# Swapping side chains on a minibinder for a Pre-C2HC domain-containing protein

The target is a Pre-C2HC domain-containing protein from *Argiope bruennichi*, or possibly one domain of it.

Target sequence: MSFICLGENSTVLIYPKEEKPNTNVQDLLKKELQQSETTVKIKSVRRIQKGGLAITCKREEGLQKFTETLKEKEAITENTTTKRPGMRHPSIIIYNVPNNIQMEDVQKAIRAHTENPEHLKLRFKMRGRTKDTSHLILEAPSEAFHLKNLRRIAVYWEMFHLREFHHVKRC

Starting binder: GVEMEKHENYYNLALRSGGRTYYAVAAFDYDANYAELWVHKSYSERNIRRLADAVLKKFDKVEVIILD

In silico complex, binder last:
């Protein structure tokens, strides 16, 4: 049923740093790489969410060379961060949460079962099976995150079914 | 057909079939060349395929994730 398979192209994602949110990544790269003697062939450049930019090279070697070029430019390294795609964090699914429950309280309940202080980010909600409820799909803070054997969580006076979904290793 | 409402990192999908509406989510991330299609366990294979076909109009690949 799953149709997922990682593509053969190699891509890096470049985002503004949180402390520099007004950085125009595309303009910065054009400015800083204009004088560069790069031999890397870029297959595509695509604007993505959060002001980011996706750079695709045909081969991994080309992408690695491009990435090293970025690291040589202080203006780029001081204003942006880079990430490789395909590294999906686990999802935490909490079923049938009443729509009036605050996300902060859900977060507190989850964090009580982990030593990781980072907040889980809400990816999206789905319509719950019960009236006026939603399934909450949260992103775990890291690839190695686990809520060991946790299957239910208490928020206030109610118990909610919880699951971890771990993506299959990409091919 | 399938209606798709775009959000920053996902689409809300609605499939009308047999007098019912089947809701789903197509979640995507930074590379945008594939999406996760989140569906309920009770959905038929035919309806899942119709939802997946709608996602494949916007993405190269889809991973189907079935909620219990």
């Amino acid at each position: 049923m799953s149709f997922i398979c990682l593509g053969e192209n190699s891509t890096v994602l470049i985002y503004p740093k949180e402390e520099k949110p007004n950085t125009n990544v595309q303009d910065l790269l054009k400015k800083e790489l204009q004088q560069s003697e790069t031999t890397v062939k870029i297959k595509s450049v695509r604007r993505i969410q959060k002001g980011g930019l996706a750079i695709t090279c045909k081969r991994e070697e080309g992408l690695q060379k491009f990435t090293e070029t970025l690291k040589e430019k202080e203006a780029i390294t001081e204003n942006t961060t880079t990430k490789r795609p395909g590294m999906r964090h686990p999802s935490i699914i909490i079923y049938n949460v009443p729509n009036n429950i605050q996300m902060e309280d859900v977060q507190k309940a989850i964090r009580a079962h982990t030593e990781n202080p980072e907040h889980l980010k809400l990816r999206f909600k789905m319509r719950g099976r019960t009236k006026d409820t939603s399934h909450l799909i949260l992103e775990a803070p890291s690839e190695a995150f686990h809520l060991k054997n946790l299957r239910r969580i208490a928020v206030y006076w109610e118990m909610f079914h919880l699951r971890e979904f771990h993506h299959v290793k990409r091919c | 057909g399938v209606e798709m409402e775009k959000h920053e990192n996902y689409y809300n999908l609605a499939l009308r079939s047999g007098g019912r509406t089947y809701y789903a989510v197509a979640a995507f991330d930074y590379d945008a060349n594939y999406a996760e299609l989140w569906v309920h366990k009770s959905y038929s294979e035919r309806n899942i395929r119709r939802l997946a076909d709608a996602v494949l109009k916007k993405f190269d690949k889809v991973e189907v994730i079935i909620l219990d």

Every structure here is computed, and every effect on binding reflects a prediction model's judgment of the interface rather than a measurement.

## Round 1: Tyr34Phe

Does the binder need the hydroxyl on Tyr34? The modelled interface holds about steady without it. From the binder's fourth strand, tyrosine hydrogen-bonds to and rests against the target's Arg88, which phenylalanine only grazes. That bond appears dispensable, and the starting design remains the baseline.

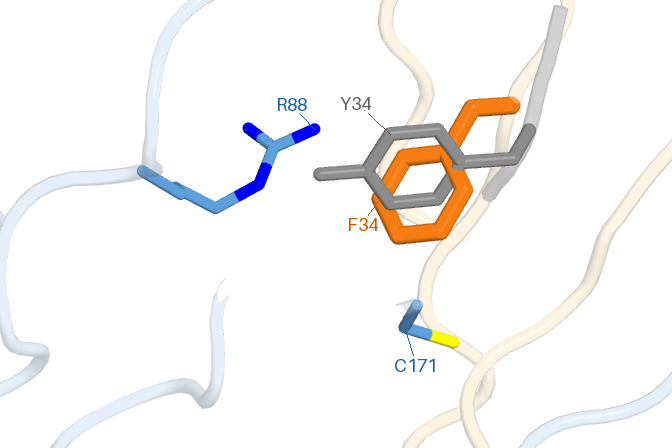
Tyr34Phe overlaid near the target's Arg88 and Cys171, with the old side chain gray, the new one orange and target residues blue. Each close-up shows one of several predicted models, with close polar atoms joined by dashes; the text follows the consensus of the predictions, so the two can differ.

## Round 2: Asp31Asn and Glu36Leu

What happens when the binder gives up two negative charges? Predicted affinity falls sharply. Glu36, on the fourth strand, forms salt bridges with the target's Arg88 and Arg123 and a hydrogen bond to its His167. Leucine can do neither and merely leans on Arg88. In a binder loop, Asp31 has no stable partner and asparagine only skims the target. The lost glutamate is the likelier cause, though the swaps come together.

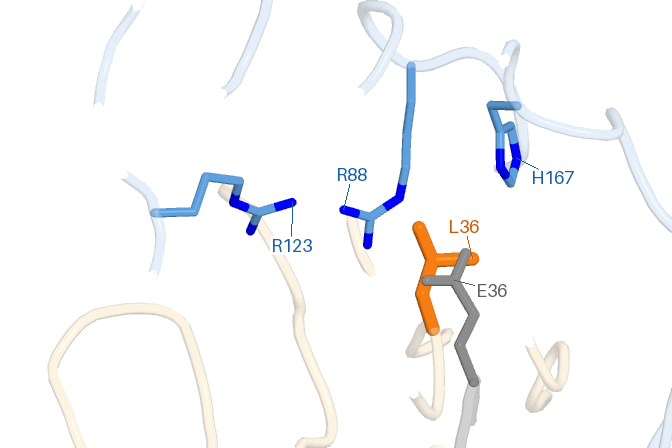
Glu36Leu beside the target's Arg88, Arg123 and His167.

## Round 3: Ile65Val

Can the binder's fifth strand spare one carbon? The design ranks about level with the baseline. Valine sits against the target's Phe165 just as isoleucine does, so either branched hydrophobic side chain seems to suit this aromatic ring. The baseline keeps isoleucine.

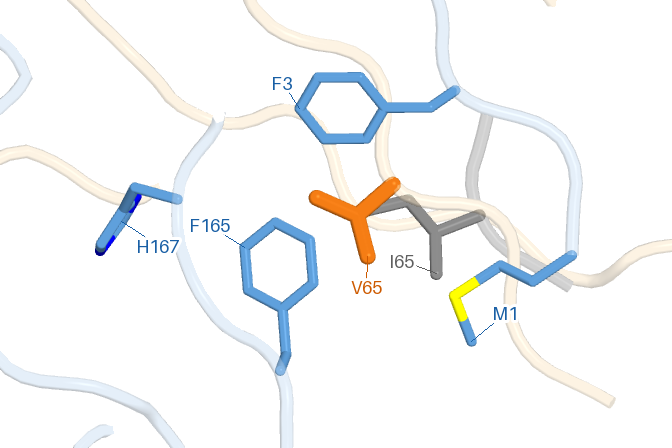
Ile65Val with the target's Met1, Phe3, Phe165 and His167.

## Round 4: Tyr30Phe and Val64Leu

How do a phenylalanine in the loop and a leucine on the fifth strand fare? The modelled interface deteriorates. Both original residues only brush the target. Phe30 now meets the target's Gln49 and Lys50 and hydrogen-bonds through its backbone to Tyr15, while Leu64 gains backbone pairing and packing with the target's Ile4. The binder's Ile66 does leave the target's Met1, but that also happens in neutral rounds. The contacts don't explain the drop, and neither swap is kept.

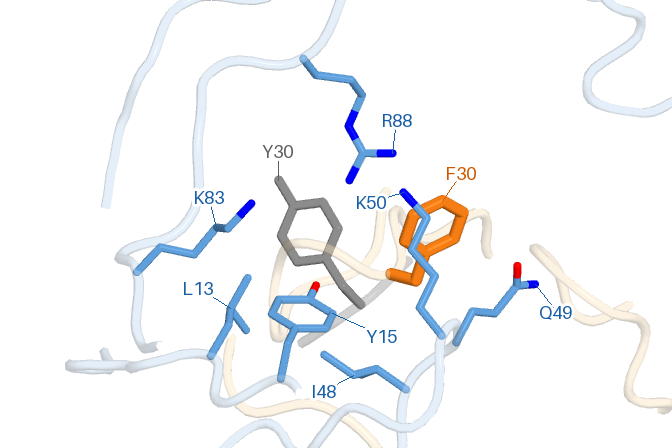
Tyr30Phe among the target's Tyr15, Ile48, Gln49 and Lys50.

## Round 5: Tyr30Asp and Trp38Tyr

What if two of the binder's aromatic residues shrink? Predicted affinity barely moves, and the baseline stands. Trp38, on the fourth strand, lies against the target's Ser91, Ile93, Phe124, Met126 and Ile137. Tyrosine keeps all but Ser91 and adds a hydrogen bond to the target's Arg123, while Asp30 settles against the target's Gln49. A smaller aromatic ring apparently still covers this hydrophobic patch.

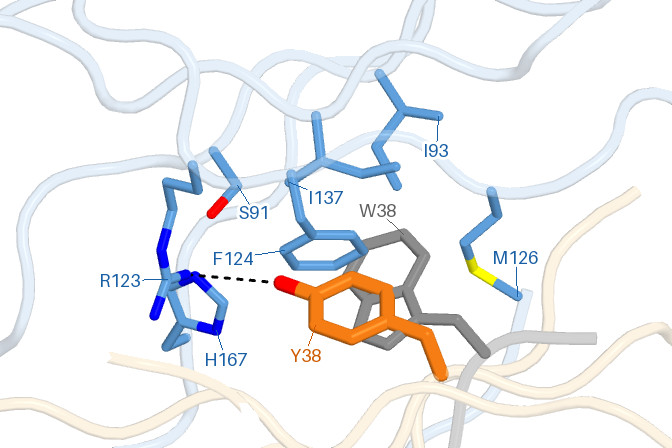
Trp38Tyr with the target's Ser91, Ile93, Arg123, Phe124, Met126 and Ile137.

## Round 6: Tyr34Glu

How does an acid do at binder position 34? By the score, it is on a par with tyrosine. Glutamate could in principle pair with the target's Arg88, but it rests on the target's Pro85 instead. Losing the arginine contact again costs little, and the baseline is unchanged.

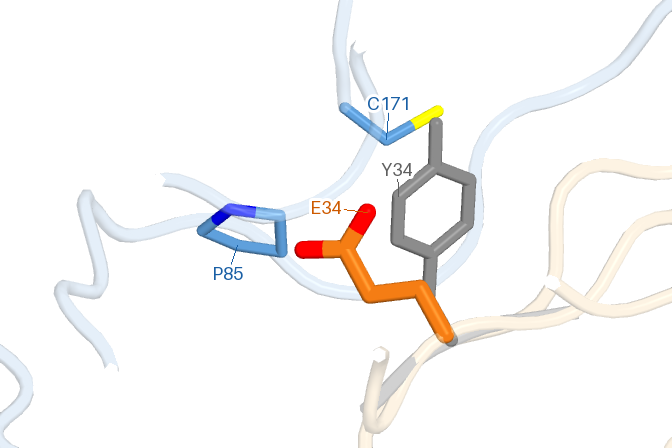
Tyr34Glu overlaid near the target's Pro85 and Cys171.

## Round 7: Val64Leu and Ile65Thr

What comes of changing two neighbors on the fifth strand? The design ranks worse and is set aside. Leu64 finds no lasting partner this time, and Thr65 mostly lets go of the target's Phe165. Threonine is shaped like the tolerated valine, so its polar hydroxyl may be a poor match for the ring. However, Leu64 has now appeared in two inferior designs and could share the blame.

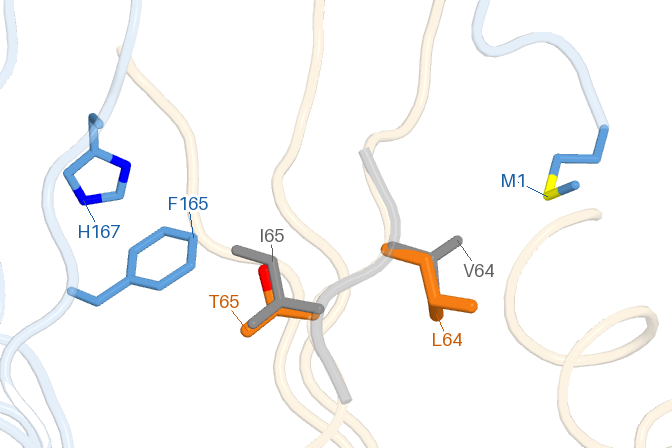
Val64Leu and Ile65Thr near the target's Met1, Phe165 and His167.

## Round 8: Glu36Leu and Asp68Ala

What does Glu36Leu do alongside an alanine at the binder's tail? The pair is predicted to destabilize the complex severely, and the model can no longer place the binder reliably. The swaps remove Glu36's salt bridges to the target's Arg88 and Arg123, plus Asp68's bridge to its Arg163. Two steep falls sharing Leu36 suggest that the glutamate matters, but leave the worth of Asp68 unsettled.

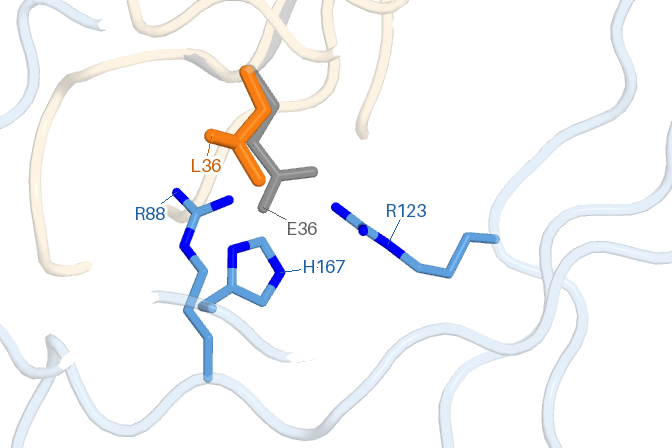
Glu36Leu laid onto the earlier pose, beside the target's Arg88, Arg123 and His167.

## Round 9: Trp38Ser and Val62Phe

Can the binder trade bulk on its fourth strand for bulk on its fifth? This design is far inferior by the score, with no dependable binding arrangement. Small, polar serine probably leaves bare the target patch around Ile93, Phe124 and Met126 that tryptophan and tyrosine both cover. Val62 only grazes the target's Ile4, and a phenylalanine there may cause crowding of its own.

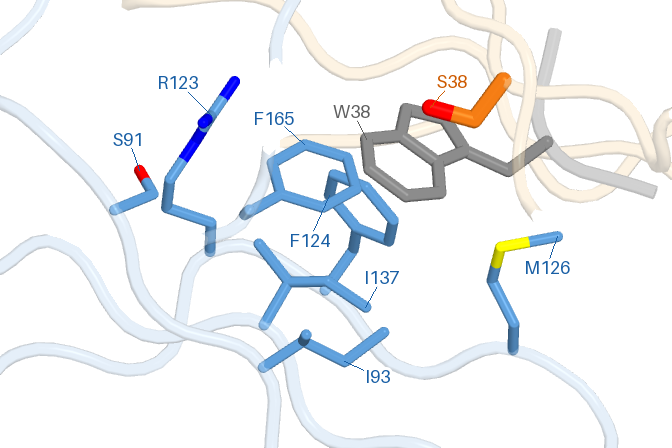
Trp38Ser with the target's Ile93, Phe124, Met126 and Ile137.

## Round 10: Trp38Val and His40Val

How do valines serve at binder positions 38 and 40? Predicted affinity falls. Val38 reaches the target's Phe124, Met126 and Phe165 but misses Ser91, Ile93 and Ile137. In the following loop, Val40 all but loses histidine's contact with the target's Met126, and the binder's Asp68 also drops its salt bridge. Thinner coverage of the hydrophobic patch is a plausible cause, though either swap could contribute. The starting design is still the baseline.

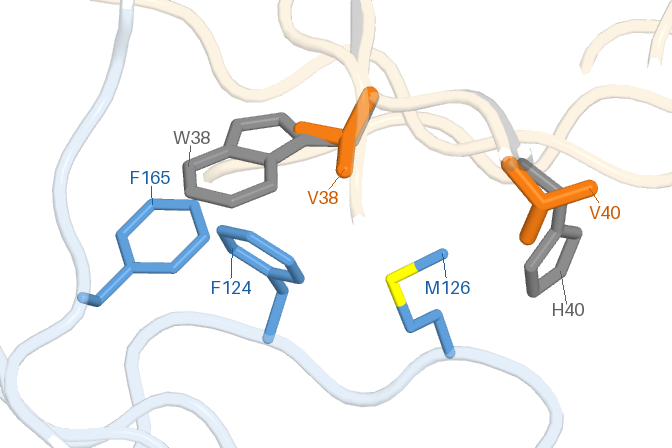
Trp38Val and His40Val overlaid by the target's Phe124, Met126 and Phe165.

## Round 11: Tyr34Asp

What about a shorter acid at binder position 34? The ranking is essentially unchanged, and so is the baseline. Aspartate replaces tyrosine's hydrogen bond and packing with a salt bridge to the target's Arg88. With phenylalanine and glutamate also neutral, this position seems to contribute little whether or not it engages the arginine.

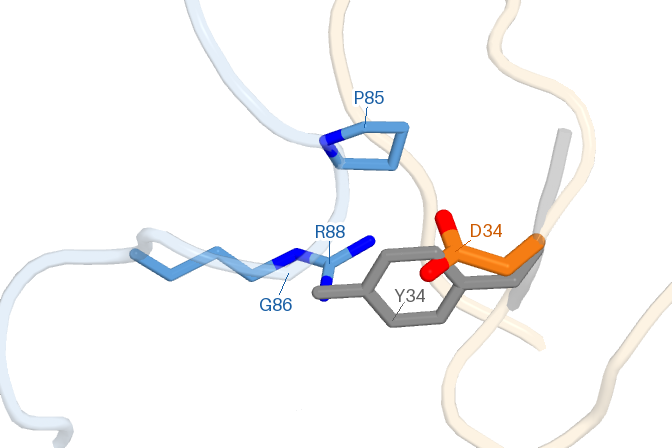
Tyr34Asp overlaid beside the target's Pro85, Gly86 and Arg88.

## Round 12: His40Glu

What does a negative charge do in the loop after the fourth strand? The modelled interface improves. Histidine leans on the target's Met126, whereas glutamate lies along the target's Arg129, forms a salt bridge with it and hydrogen-bonds to His135. The gain probably comes from matching this basic spot beside the hydrophobic patch with an acid. His40Glu is carried forward into a new baseline.

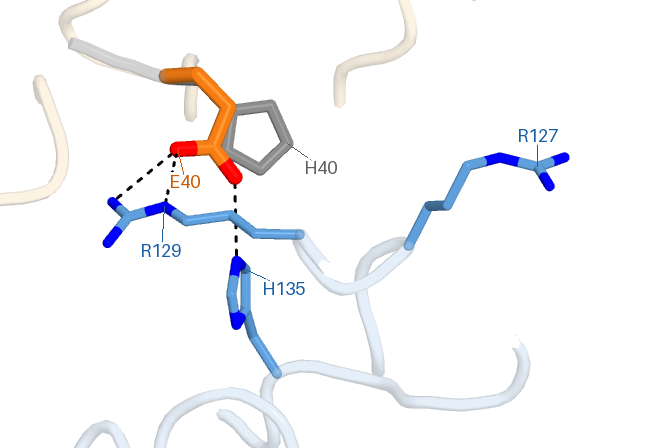
His40Glu overlaid with the target's Arg127, Arg129 and His135.

## Round 13: Tyr23Phe and Lys61Leu

What happens when two binder side chains lose their polar tips? The design ranks much worse than the new baseline, and its placement becomes uncertain. In the baseline, Tyr23 on the third strand rests against the target's Arg127, and Lys61 on the fifth touches the target's Gly7 and Arg170. Greasier residues may suit these polar surroundings poorly, but the two effects cannot be separated.

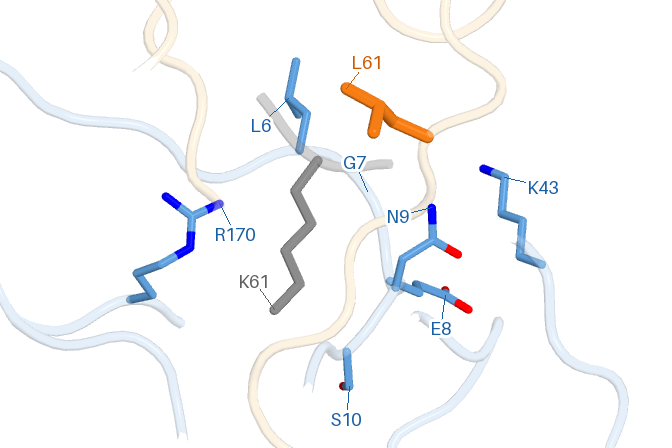
Lys61Leu laid onto the earlier pose, near the target's Gly7, Glu8, Asn9 and Arg170.

## Round 14: Tyr23His and Ala32Gly

How does the binder take a histidine at 23 and a glycine at 32? The modelled interface is about as good as before, so the baseline stays. His23 keeps tyrosine's packing against the target's Arg127 and adds a hydrogen bond to it. In the loop, Gly32 loses alanine's backbone hydrogen bond to the target's Arg46. The effects may offset each other, or both may be small.

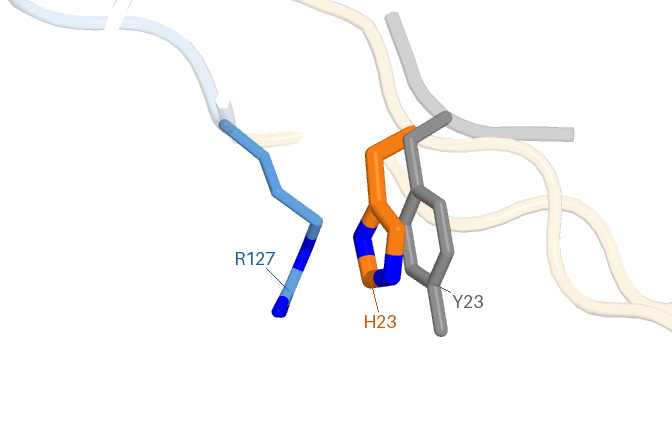
Tyr23His beside the target's Arg127.

## Round 15: Ala14Val and Glu40Asn

Can an amide stand in for Glu40 while position 14 grows to valine? The pair is predicted to destabilize the complex and is dropped. Shorter and uncharged, Asn40 scarcely reaches the target's Arg129 and loses the hydrogen bond to its His135. Position 14, on the binder's second strand, holds no consistent target contact as alanine or valine. That points to the missing carboxylate, in line with round 12.

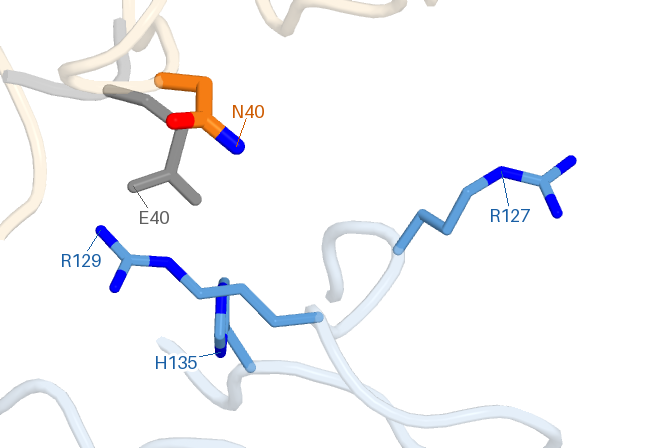
Glu40Asn with the target's Arg127, Arg129 and His135.

## Round 16: Ala32Trp and Phe59Asp

What follows from adding a ring to one binder loop and removing one from another? The modelled interface deteriorates badly, and the binder sits differently. Trp32 lies against the target's Leu13 and Pro85, and alanine's backbone bond to the target's Arg46 is gone. Position 59 has no regular target partner either way. Tryptophan's bulk may displace the binder, or aspartate may disturb its fold. Neither swap is kept.

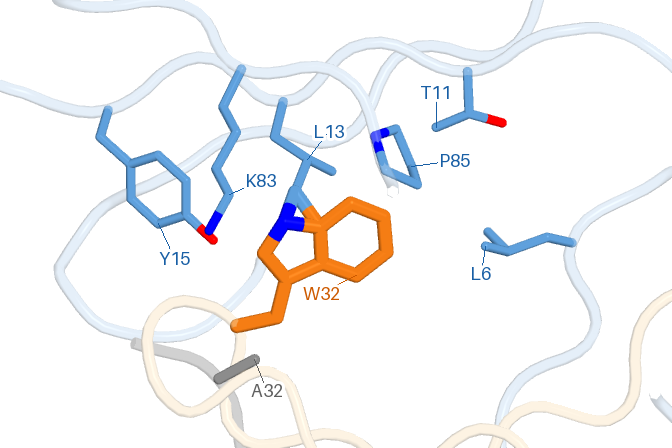
Ala32Trp overlaid near the target's Leu13, Tyr15, Lys83 and Pro85.

## Round 17: Ala14Glu and Glu63Val

What if the binder gains a glutamate on its second strand and loses one on its fifth? Predicted affinity rises. Glu63 forms a salt bridge with the target's Arg170 and a hydrogen bond to its His167, while Val63 instead nestles against the target's Phe3 and Cys5. Valine favors strands and plausibly suits that nonpolar surface. Glu14 stays out of steady contact, although an indirect effect is possible.

Other contacts shift too. The binder's Asp31 now engages the target's Tyr15, Arg46 and Ile48, its Ala32 leaves the target's Arg46, and its Glu36 releases the target's Arg88. Both swaps join the baseline.

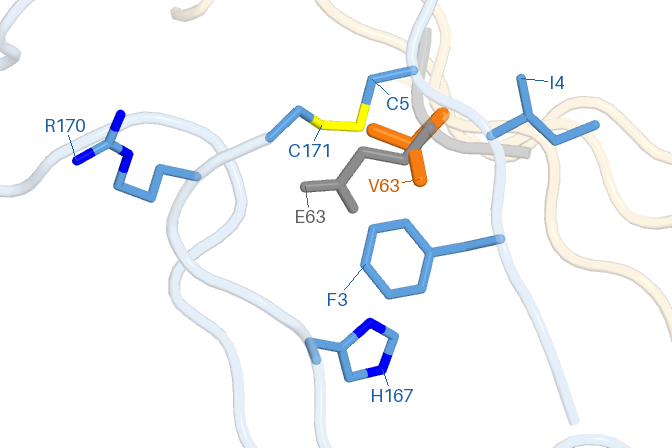
Glu63Val with the target's Phe3, Cys5, His167 and Arg170.

## The resulting design

The best design overall carries Ala14Glu, His40Glu and Glu63Val. It ranks far better than the starting binder, and its interface is predicted with confidence.

Final binder: GVEMEKHENYYNLELRSGGRTYYAVAAFDYDANYAELWVEKSYSERNIRRLADAVLKKFDKVVVIILD

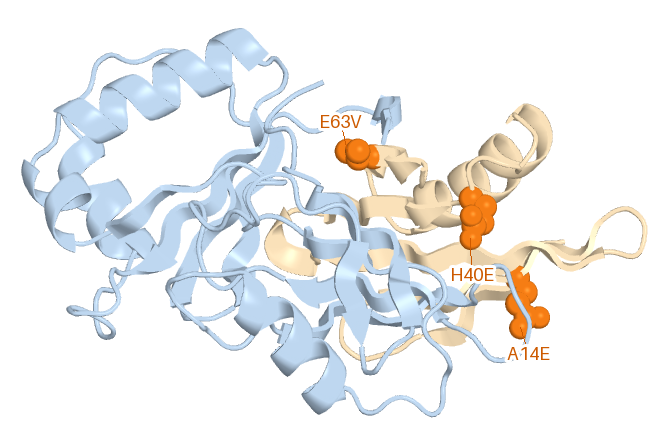
The whole final complex, with the target pale blue, the binder pale orange and side chains that differ from the start as orange spheres.

## What this target wants from a binder

The predictions favor a large aromatic residue at binder position 38, tryptophan or tyrosine, over the target's Ile93, Phe124, Met126 and Ile137. The binder's Tyr10, Val25, Ala27 and Leu67 extend that hydrophobic cover, though none was varied.

Around this patch, they favor acids facing arginines: binder Glu36 against the target's Arg123 and His167, and binder Glu40 against its Arg129 and His135. The binder's Asp68 also pairs with the target's Arg163, but was never changed alone.

On the fifth strand, they favor branched hydrophobic residues: valine at 63 for the target's Phe3 and Cys5, and isoleucine or valine at 65 for its Phe165. In the final model, the binder's Val62, Val64 and Ile66 pair backbone to backbone with the target's Leu6, Ile4 and Ser2. Binder position 34 is permissive, and 23 appears to accept tyrosine or histidine.

The predictions argue against leucine at binder position 36, small residues at 38, valine or asparagine at 40, and leucine at 64. Each appeared only with another swap, so these warnings are inferences. The pairs Tyr23Phe with Lys61Leu and Ala32Trp with Phe59Asp are also strongly disfavored.